# Replacements in a nanobody modelled against a Corynebacterium DUF3558 family protein

Target (DUF3558 family protein, possibly a single domain): MGKRILSAIAAITTAALLSSCAPATSQAPETDTDVAATTQTELPPGFYLGEEFIEIGEFNPNKVELIDLCEEIPDEVLLEAGMINNGTGGIEGSESIICTLRAQEKTLSKGDFSLISDALTKQVFQDNDLIIEPRLTKTVPGSFFYAFPSDNASCFIATETSQGLISVVYDNPFTGAPQEDLCHPALKALESIYFQLRGK

Starting binder (nanobody): QVQLQESGGGLVQAGGSLRLSCAVSGITDPNWMAYWYRQAPGKQRELVAIIRSRDDTDYADSAKGRFTISRDNTKNTVYLQMDNLKPEDTAVYYCNARVQVFEYWGQGTQVTVSS

Structure prediction before any mutation:
Amino acid sequence: MGKRILSAIAAITTAALLSSCAPATSQAPETDTDVAATTQTELPPGFYLGEEFIEIGEFNPNKVELIDLCEEIPDEVLLEAGMINNGTGGIEGSESIICTLRAQEKTLSKGDFSLISDALTKQVFQDNDLIIEPRLTKTVPGSFFYAFPSDNASCFIATETSQGLISVVYDNPFTGAPQEDLCHPALKALESIYFQLRGK
Amino acid sequence: QVQLQESGGGLVQAGGSLRLSCAVSGITDPNWMAYWYRQAPGKQRELVAIIRSRDDTDYADSAKGRFTISRDNTKNTVYLQMDNLKPEDTAVYYCNARVQVFEYWGQGTQVTVSS
Repeated sequence: MGKRILSAIAAITTAALLSSCAPATSQAPETDTDVAATTQTELPPGFYLGEEFIEIGEFNPNKVELIDLCEEIPDEVLLEAGMINNGTGGIEGSESIICTLRAQEKTLSKGDFSLISDALTKQVFQDNDLIIEPRLTKTVPGSFFYAFPSDNASCFIATETSQGLISVVYDNPFTGAPQEDLCHPALKALESIYFQLRGK
Repeated sequence: QVQLQESGGGLVQAGGSLRLSCAVSGITDPNWMAYWYRQAPGKQRELVAIIRSRDDTDYADSAKGRFTISRDNTKNTVYLQMDNLKPEDTAVYYCNARVQVFEYWGQGTQVTVSS
């Protein structure tokens, strides 16, 4: 059921100019009414963890079940996202589970990635003045960057989901690098995870 | 009601050692991390050492090989062992702890290294 955009109604070329008039009245409403039902891919923003579809969007912070993301995300997905799972699993706190992974790329290997499952809403980060706006284009719906203002040691990107807040962080505290250099790896890792799991 | 209390600073001769302590109360979440910063007169505060929730550590170049950050989770206390001290290590040293969105600072402890 994938949709591929193959619009190629290139057929048009036809146009070869030729058939363009064939259907004088057939202005094609571009046919994709397949929605009908099932085929328009009607997945809302979200991704799969195992058999469960996790929808992106606001959640009730009092009804979150925290996820050990290093256990639930397949190792091959993490590796494709540039993260090496060492098998130690997440540390469960009262309102978060955090697991740490090594960076696969040599240029990033002096830092670490972490995956965080949190019961905190985006509003909490706004209320604590942690949200930042690096010059990076985000492709995961609803995602936002945050960082601690006391230093330039890490950058987080997070999105709210039906099962709480999920964040990816890249932490490399002693490089002197601009904030964007910490945010870019976190962004790429979140994007990779999201799009891989969305197609499963 | 999180509180961080530093101690262990003081005056020491160059080449000597000091051990700073930071007693942390009010944090029960095991995912907390701790940091030592320092600020010399007229300079910006700089990060010296980090200990993360799994006790992995990192150091500024100026501290590597001479300073060791550690943590005793049964006492909720973070330490900075400083060996082979130099006059340029003179600063106020601050403990910092982070958990989730929260960041907490101690009041600082003075370290003075005389030549």

The site on the target comprised a loop from Ile91 to Glu95, a strand surface including Ile98, Thr100 and Ile116, the acids Asp112, Asp151 and Asp171, and hydrophobic patches around Val124, Phe148 and Phe174. All structures and effects on binding were computed by structure prediction, not measured.

Replacements were made in the binder, and each mutant was built on and compared with the best design so far, termed the reference. Numbering is sequential along each chain and follows no antibody scheme.

## Mutant 1

Following Asp29→Gly + Arg54→Asn + Asp56→Glu + Asp58→Pro, predicted affinity fell sharply relative to the starting design. In CDR1, Gly29 lost the packing against target Gly93. In CDR2, Asn54 lacked the arginine's hydrogen bond to the backbone of target Gly89, Glu56 remained near the like-charged target Asp112, and Pro58 preserved the existing packing. Binder Tyr37 also lost target Asp151. No single cause could be isolated.

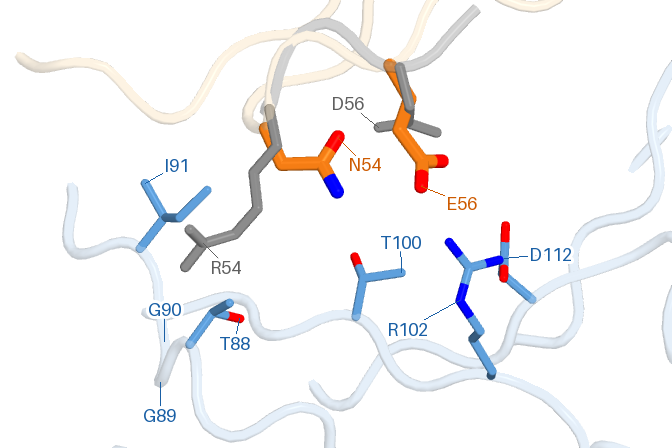
Arg54→Asn and Asp56→Glu near target Gly89, Ile91 and Asp112, with old side chains gray, new ones orange and target residues blue. Each close-up shows one of several predicted models, with close polar atoms joined by dashes; the discussion ignores those that don't recur across predictions.

## Mutant 2

Adding Pro30→Ile + Asn31→His + Ile50→Gly + Arg98→Glu was expected to make binding much weaker. The complex could not be modelled reliably, so the new contacts were unknown. Binder Asn31 had hydrogen-bonded to target Ile91 and Ser96, and binder Ile50 had rested against target Pro173 and Phe174. In CDR3, glutamate replaced the salt-bridge partner of target Asp151, possibly turning attraction into repulsion.

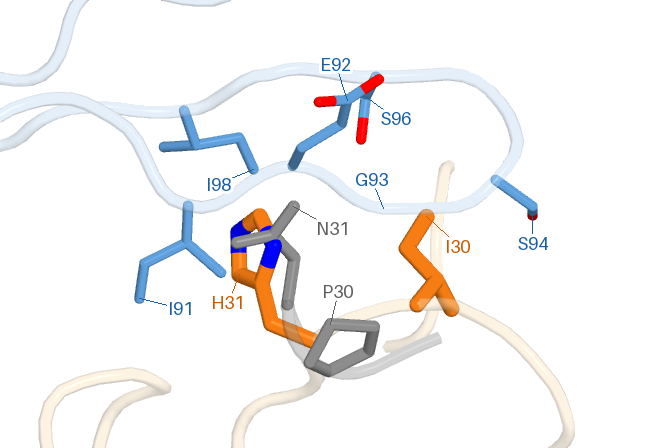
Asn31→His and Pro30→Ile near target Ile91, Gly93 and Ser96, with the mutant laid onto the reference pose.

## Mutant 3

With Pro30→Ser + Arg54→Thr + Arg98→His + Phe102→Val applied, binding was presumably greatly reduced. Binder Ser30 only grazed the target loop, and Thr54 kept target Ile91 but lost the Gly89 hydrogen bond. Binder His98 still lay against target Phe148, without the arginine's bonds to Ser150 and Asp151. Binder Asp29 and Asp58 also came near target Glu95 and Asp112, respectively, which may have added repulsion.

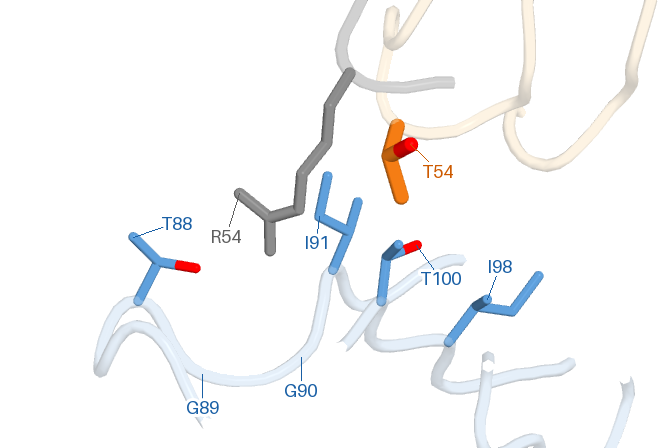
Arg54→Thr near target Gly89, Ile91 and Thr100.

## Mutant 4

Following Met33→Trp + Ser53→Pro + Arg98→Ile + Val99→Tyr, predicted affinity increased, and this mutant became the reference. Where binder Met33 had made no lasting contact, tryptophan covered target Ile98 and Ile116. Binder Pro53 also settled against target Ile98, while Tyr99 only brushed target Glu95. The binder's own Ile98 retained target Phe148 but gave up the salt bridge to Asp151. Added hydrophobic burial on the strands plausibly outweighed that loss, although the contributions were not separated.

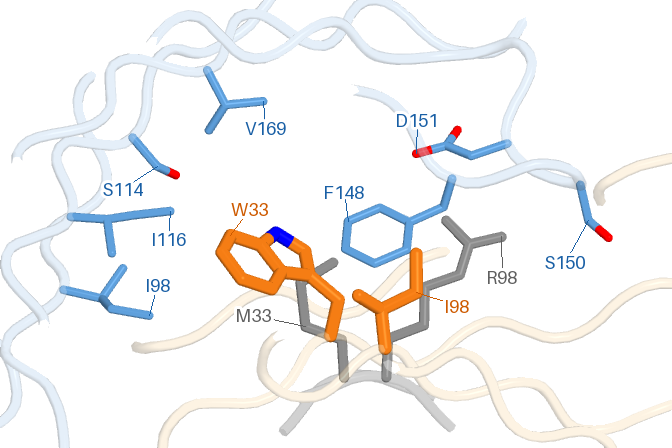
Arg98→Ile and Met33→Trp near target Ile98, Ile116, Phe148 and Asp151.

## Mutant 5

Adding Pro30→Ala + Asn31→Val + Ile50→Tyr + Arg54→Lys was expected to weaken binding substantially. Binder Val31 still contacted target Ile91 and Ile98 but lost the asparagine's hydrogen bonds, and Ala30 made little contact. Binder Tyr50 gained a hydrogen bond to target Asp171, and Lys54 bonded to the backbone of target Thr88 instead of Gly89. Loss of polar anchoring in CDR1 was a plausible contributor.

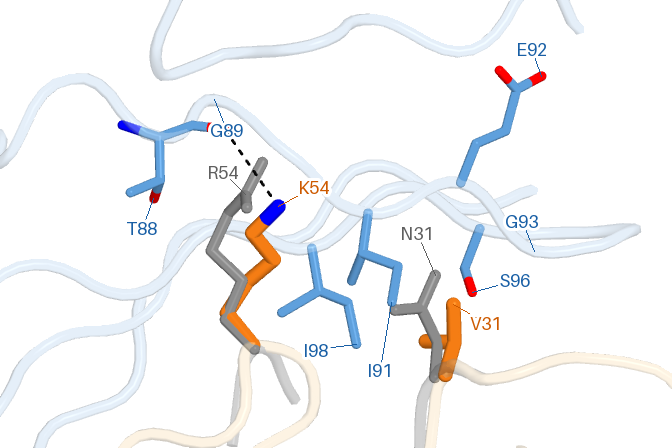
Arg54→Lys and Asn31→Val near target Thr88, Ile91 and Ser96.

## Mutant 6

With Asn31→Asp + Tyr35→Thr + Asp56→Leu applied, binding was presumably reduced. Binder Asp31 kept a hydrogen bond to target Ser96 but lost those to the backbone of Ile91 and Ser96, consistent with a carboxylate lacking the amide's donor group. Binder Thr35 lost a marginal contact with target Asp151. Broader packing by binder Leu56, across target Thr100 to Arg102, apparently did not compensate.

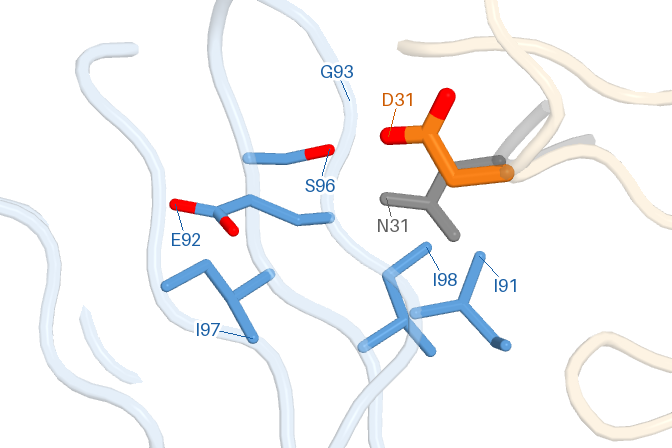
Asn31→Asp near target Ile91, Ser96 and Ile98.

## Mutant 7

Following Arg54→Gln + Ile98→Leu + Phe102→Leu + Glu103→Val, predicted affinity was maintained, and the reference was kept. Binder Gln54 retained the hydrogen bond to target Gly89 and added bonds to Thr88 and Thr100, whereas Val103 lost the glutamate's bonds to target Ser150. Binder Leu98 and Val103 both still met target Phe148, and position 102 stayed peripheral. The polar changes either offset each other or mattered little.

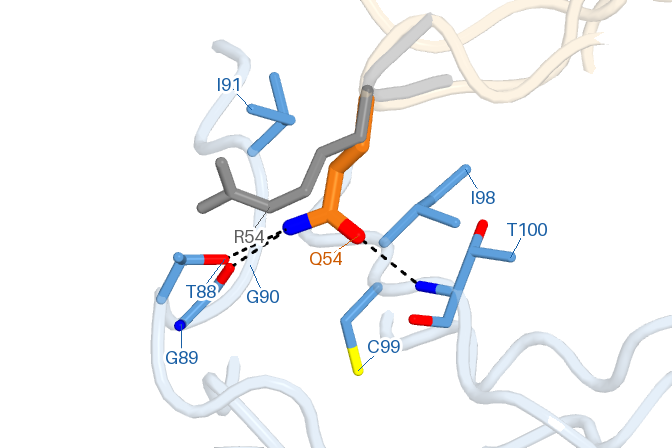
Arg54→Gln near target Thr88, Gly89 and Thr100.

## Mutant 8

Adding Pro30→Leu + Trp33→Phe + Arg54→Gly + Tyr99→Val was expected to leave binding about the same, and none was retained. Binder Leu30 lost target Ile91 and Gly93, Phe33 no longer reached target Ile98 or Ile116, and Gly54 lacked the bond to target Gly89. The contacts did not explain this tolerance, which suggested that neither Trp33 nor Tyr99 alone accounted for the gain in mutant 4.

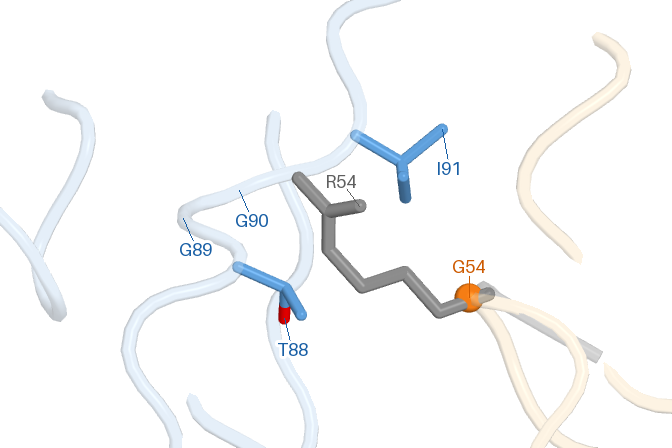
Arg54→Gly near target Gly89 and Ile91.

## Mutant 9

With Asn31→Thr + Ile50→Tyr + Arg52→Asn + Asp56→Asn applied, binding was presumably maintained, and the reference stood. Binder Thr31 kept a hydrogen bond to target Ser96 and packed against Ile91 and Ile98. Binder Asn52 lost the arginine's salt bridges to target Asp112 and Asp171. However, binder Tyr50 and Trp33 now hydrogen-bonded to Asp171, and Asn56 removed a negative charge near Asp112, possibly compensating.

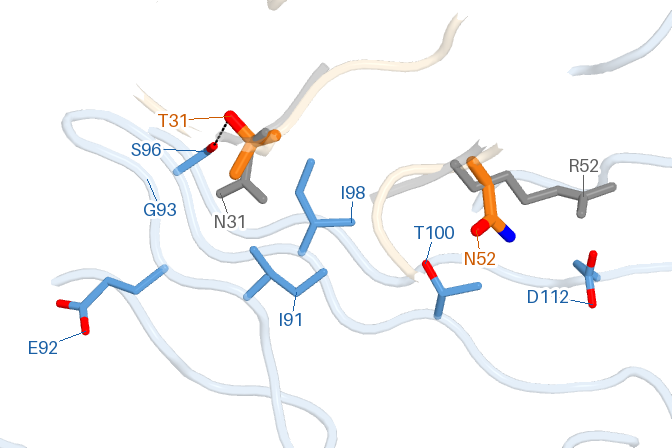
Asn31→Thr and Arg52→Asn near target Ile91, Ser96 and Asp112.

## Mutant 10

Following Tyr35→Ser + Pro53→Thr + Val101→Phe, predicted affinity decreased sharply. Binder Val101 had nestled among target Val124, Phe125, Asn128 and Leu130. Phenylalanine lay against target Leu120 and Phe148 instead, suggesting that the ring was too large for the valine's niche. Binder Thr53 lost the proline's contact with target Ile98, Trp33 lost target Ile116, and Ser35 made no stable contact.

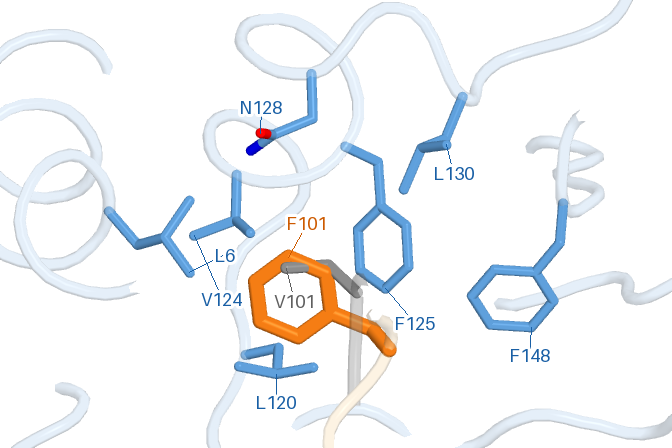
Val101→Phe near target Leu120, Val124, Phe125, Leu130 and Phe148.

## Mutant 11

Adding Pro30→Arg + Ile50→Asp + Ile98→Val + Phe102→Leu was expected to make binding much weaker. No dependable binding geometry emerged, so any explanation was tentative. Binder Leu102 had been tolerated in mutant 7. Binder Asp50 would have placed a negative charge beside the target's nonpolar Pro173 and Phe174 and near Asp171, but the changes at positions 30 and 98 could also have contributed.

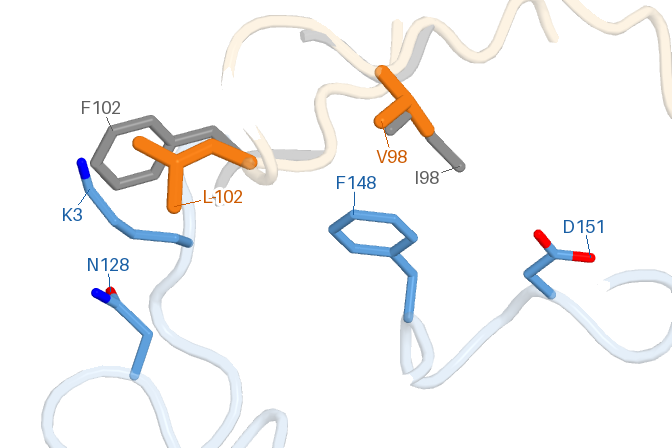
Phe102→Leu and Ile98→Val near target Asn128, Phe148 and Asp151.

## Mutant 12

With Asp56→Glu + Tyr59→Thr + Ile98→Gln + Phe102→Glu applied, binding was presumably unchanged, and the reference was kept. Binder Glu56 gained a salt bridge to target Arg102 but approached target Asp112, so attraction and repulsion may have cancelled. Binder Gln98 packed against target Phe148 as isoleucine had. Binder positions 59 and 102 remained at the margin of the interface.

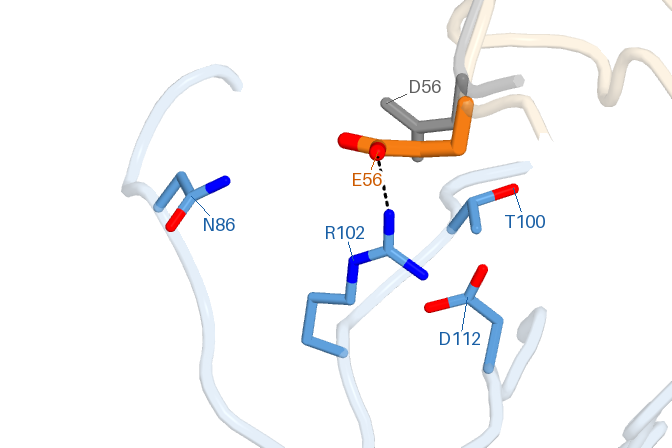
Asp56→Glu near target Thr100, Arg102 and Asp112.

## Mutant 13

Following Asp56→Ser + Asp58→Ser + Gln100→Leu, predicted affinity increased, and this mutant became the reference. Binder Ser56 traded packing against target Thr100 for a hydrogen bond to Asp112, and Ser58 preserved the contact with target Phe174. Removing these carboxylates probably suited the acidic surface around target Asp112 and Asp171. Binder Leu100 lost the glutamine's hydrogen bond to target Glu95 but lay against both Glu95 and Leu120, a nonpolar match for the latter. Credit could not be divided among the replacements.

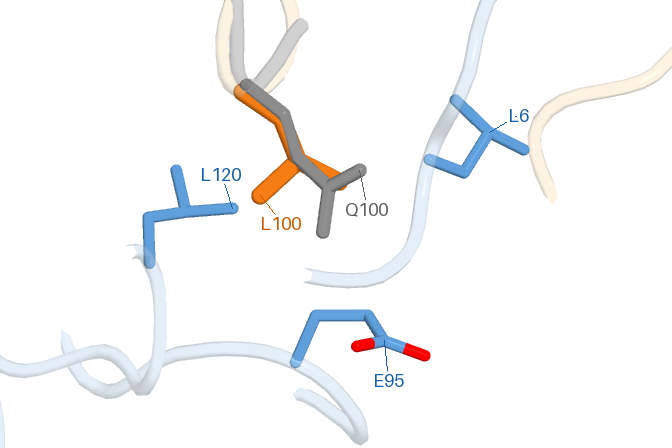
Gln100→Leu near target Glu95 and Leu120.

## Mutant 14

Adding Tyr35→Gly + Arg54→Glu + Phe102→Asn + Tyr104→Phe was expected to make little difference to binding, and none was retained. In the reference, binder Arg54 hydrogen-bonded to target Thr88, Gly89 and Thr100. Glutamate merely packed against target Ile91 and Thr100, and binder Ser56 lost its bond to target Asp112. The other replaced residues had little or no target contact. As in mutant 8, the arginine's bonds appeared dispensable.

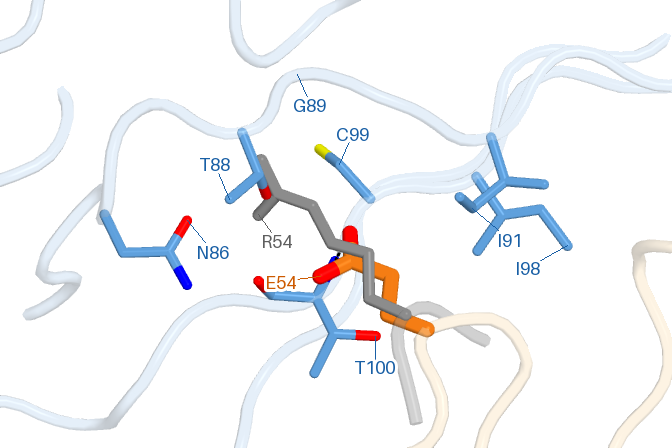
Arg54→Glu near target Thr88, Gly89, Ile91 and Thr100.

## Mutant 15

With Thr57→Asp + Ser58→Gly + Val101→Thr + Phe102→Tyr applied, binding was presumably reduced. Binder Thr101 still met target Val124, Phe125 and Leu130, but brought a hydroxyl into this nonpolar patch, probably at a desolvation cost. Binder Gly58 lost most of the serine's contact with target Phe174. Binder Asp57 made no stable contact, and Tyr102 remained peripheral.

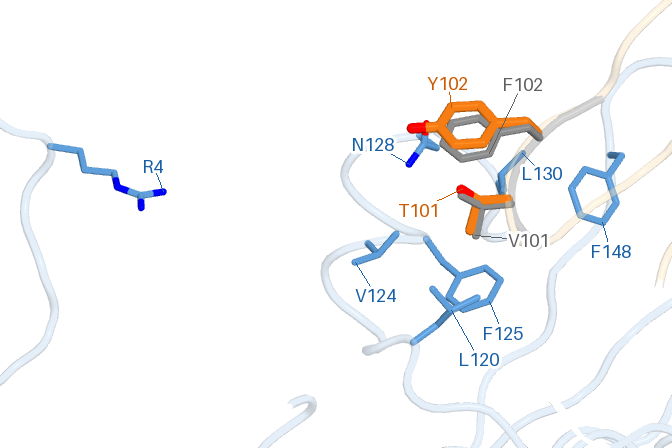
Val101→Thr and Phe102→Tyr near target Val124, Phe125, Leu130 and Phe148.

## Mutant 16

Following Pro30→Glu + Trp32→Tyr + Ala34→Met + Arg54→Gly, predicted affinity increased, and this mutant became the reference. Binder Glu30 and Gly54 only skimmed target Ile91, giving up the proline's packing and the arginine's hydrogen bonds. Binder positions 32 and 34 made no stable target contact before or after. The contacts therefore did not explain the gain, which may have come from loop conformation or packing within the binder.

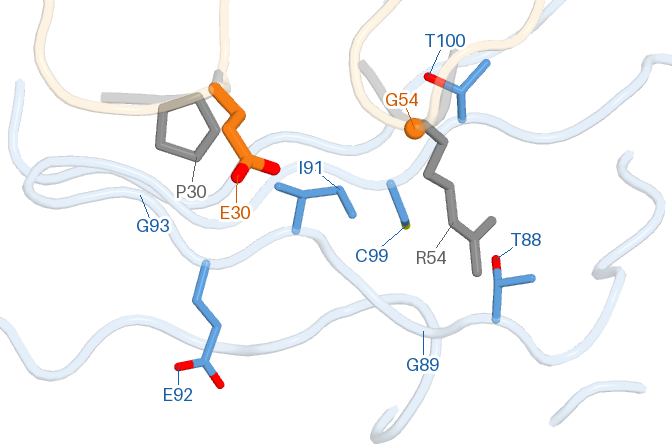
Arg54→Gly and Pro30→Glu near target Gly89, Ile91, Gly93 and Thr100.

## Mutant 17

Adding Glu30→Gln + Pro53→Ala + Phe102→Val was expected to make binding weaker. Binder Ala53 still touched target Ile98, but its backbone no longer hydrogen-bonded to target Thr100, and neighbouring binder Arg52 lost its packing there. Proline may have held CDR2 in a suitable shape, in keeping with mutant 10. Binder Gln30 and Val102 made only marginal contacts, like the residues they replaced.

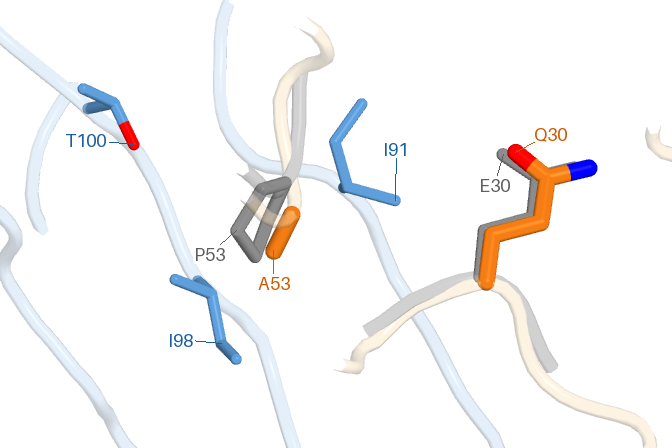
Pro53→Ala and Glu30→Gln near target Ile91, Ile98 and Thr100.

## Final design

Mutant 16 was the best design overall, combining its own replacements with those of mutants 4 and 13. Its interface was modelled with confidence, and its predicted binding was far stronger than that of the starting design.

Final binder: QVQLQESGGGLVQAGGSLRLSCAVSGITDENYWMYWYRQAPGKQRELVAIIRPGDSTSYADSAKGRFTISRDNTKNTVYLQMDNLKPEDTAVYYCNAIYLVFEYWGQGTQVTVSS

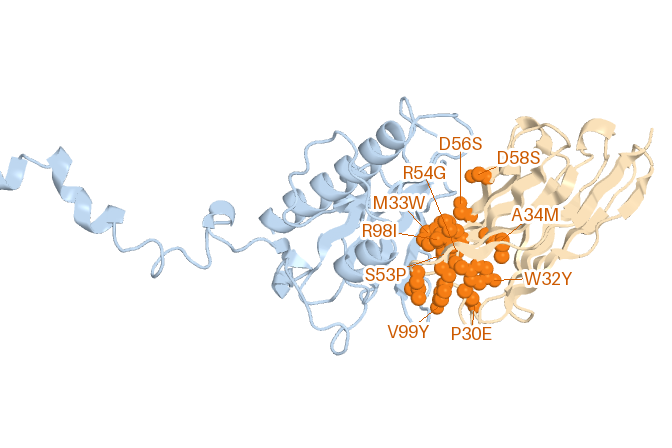
The final complex, with the target pale blue, the binder pale orange and side chains differing from the start as orange spheres.

## What the predictions favored

Because replacements were always combined, preferences at single positions were inferred. At the target's Ile91–Ser96 segment, the predictions favored hydrogen bonding from binder Asp29 and Asn31, with threonine tolerated at 31 in one combination. On the strands, they favored binder Pro53 against target Ile98 and Thr100. Binder Trp33 covered target Ile98 and Ile116, although phenylalanine was tolerated.

Facing target Asp112 and Asp171, the favored arrangement was binder Arg52, or substitute hydrogen-bond donors, with small neutral serines at 56 and 58. Binder framework residues Leu47 and Ala60 joined Ser58 against target Phe174.

In CDR3, the predictions favored a compact nonpolar Val101 against target Val124, Phe125 and Leu130, with Leu100 beside target Leu120. Target Phe148 accepted isoleucine, leucine or glutamine at binder position 98, without a salt bridge to Asp151. Binder Glu103 and Trp105 met target Ser150, though the glutamate's hydrogen bonds appeared optional, as did those from binder position 54.

The replacements to avoid, on these predictions, were a bulky or polar side chain at binder position 101, loss of Pro53, valine, histidine or aspartate at 31, and glycine or aspartate at 50. Acidic side chains near target Asp112 and Asp171 brought no predicted advantage.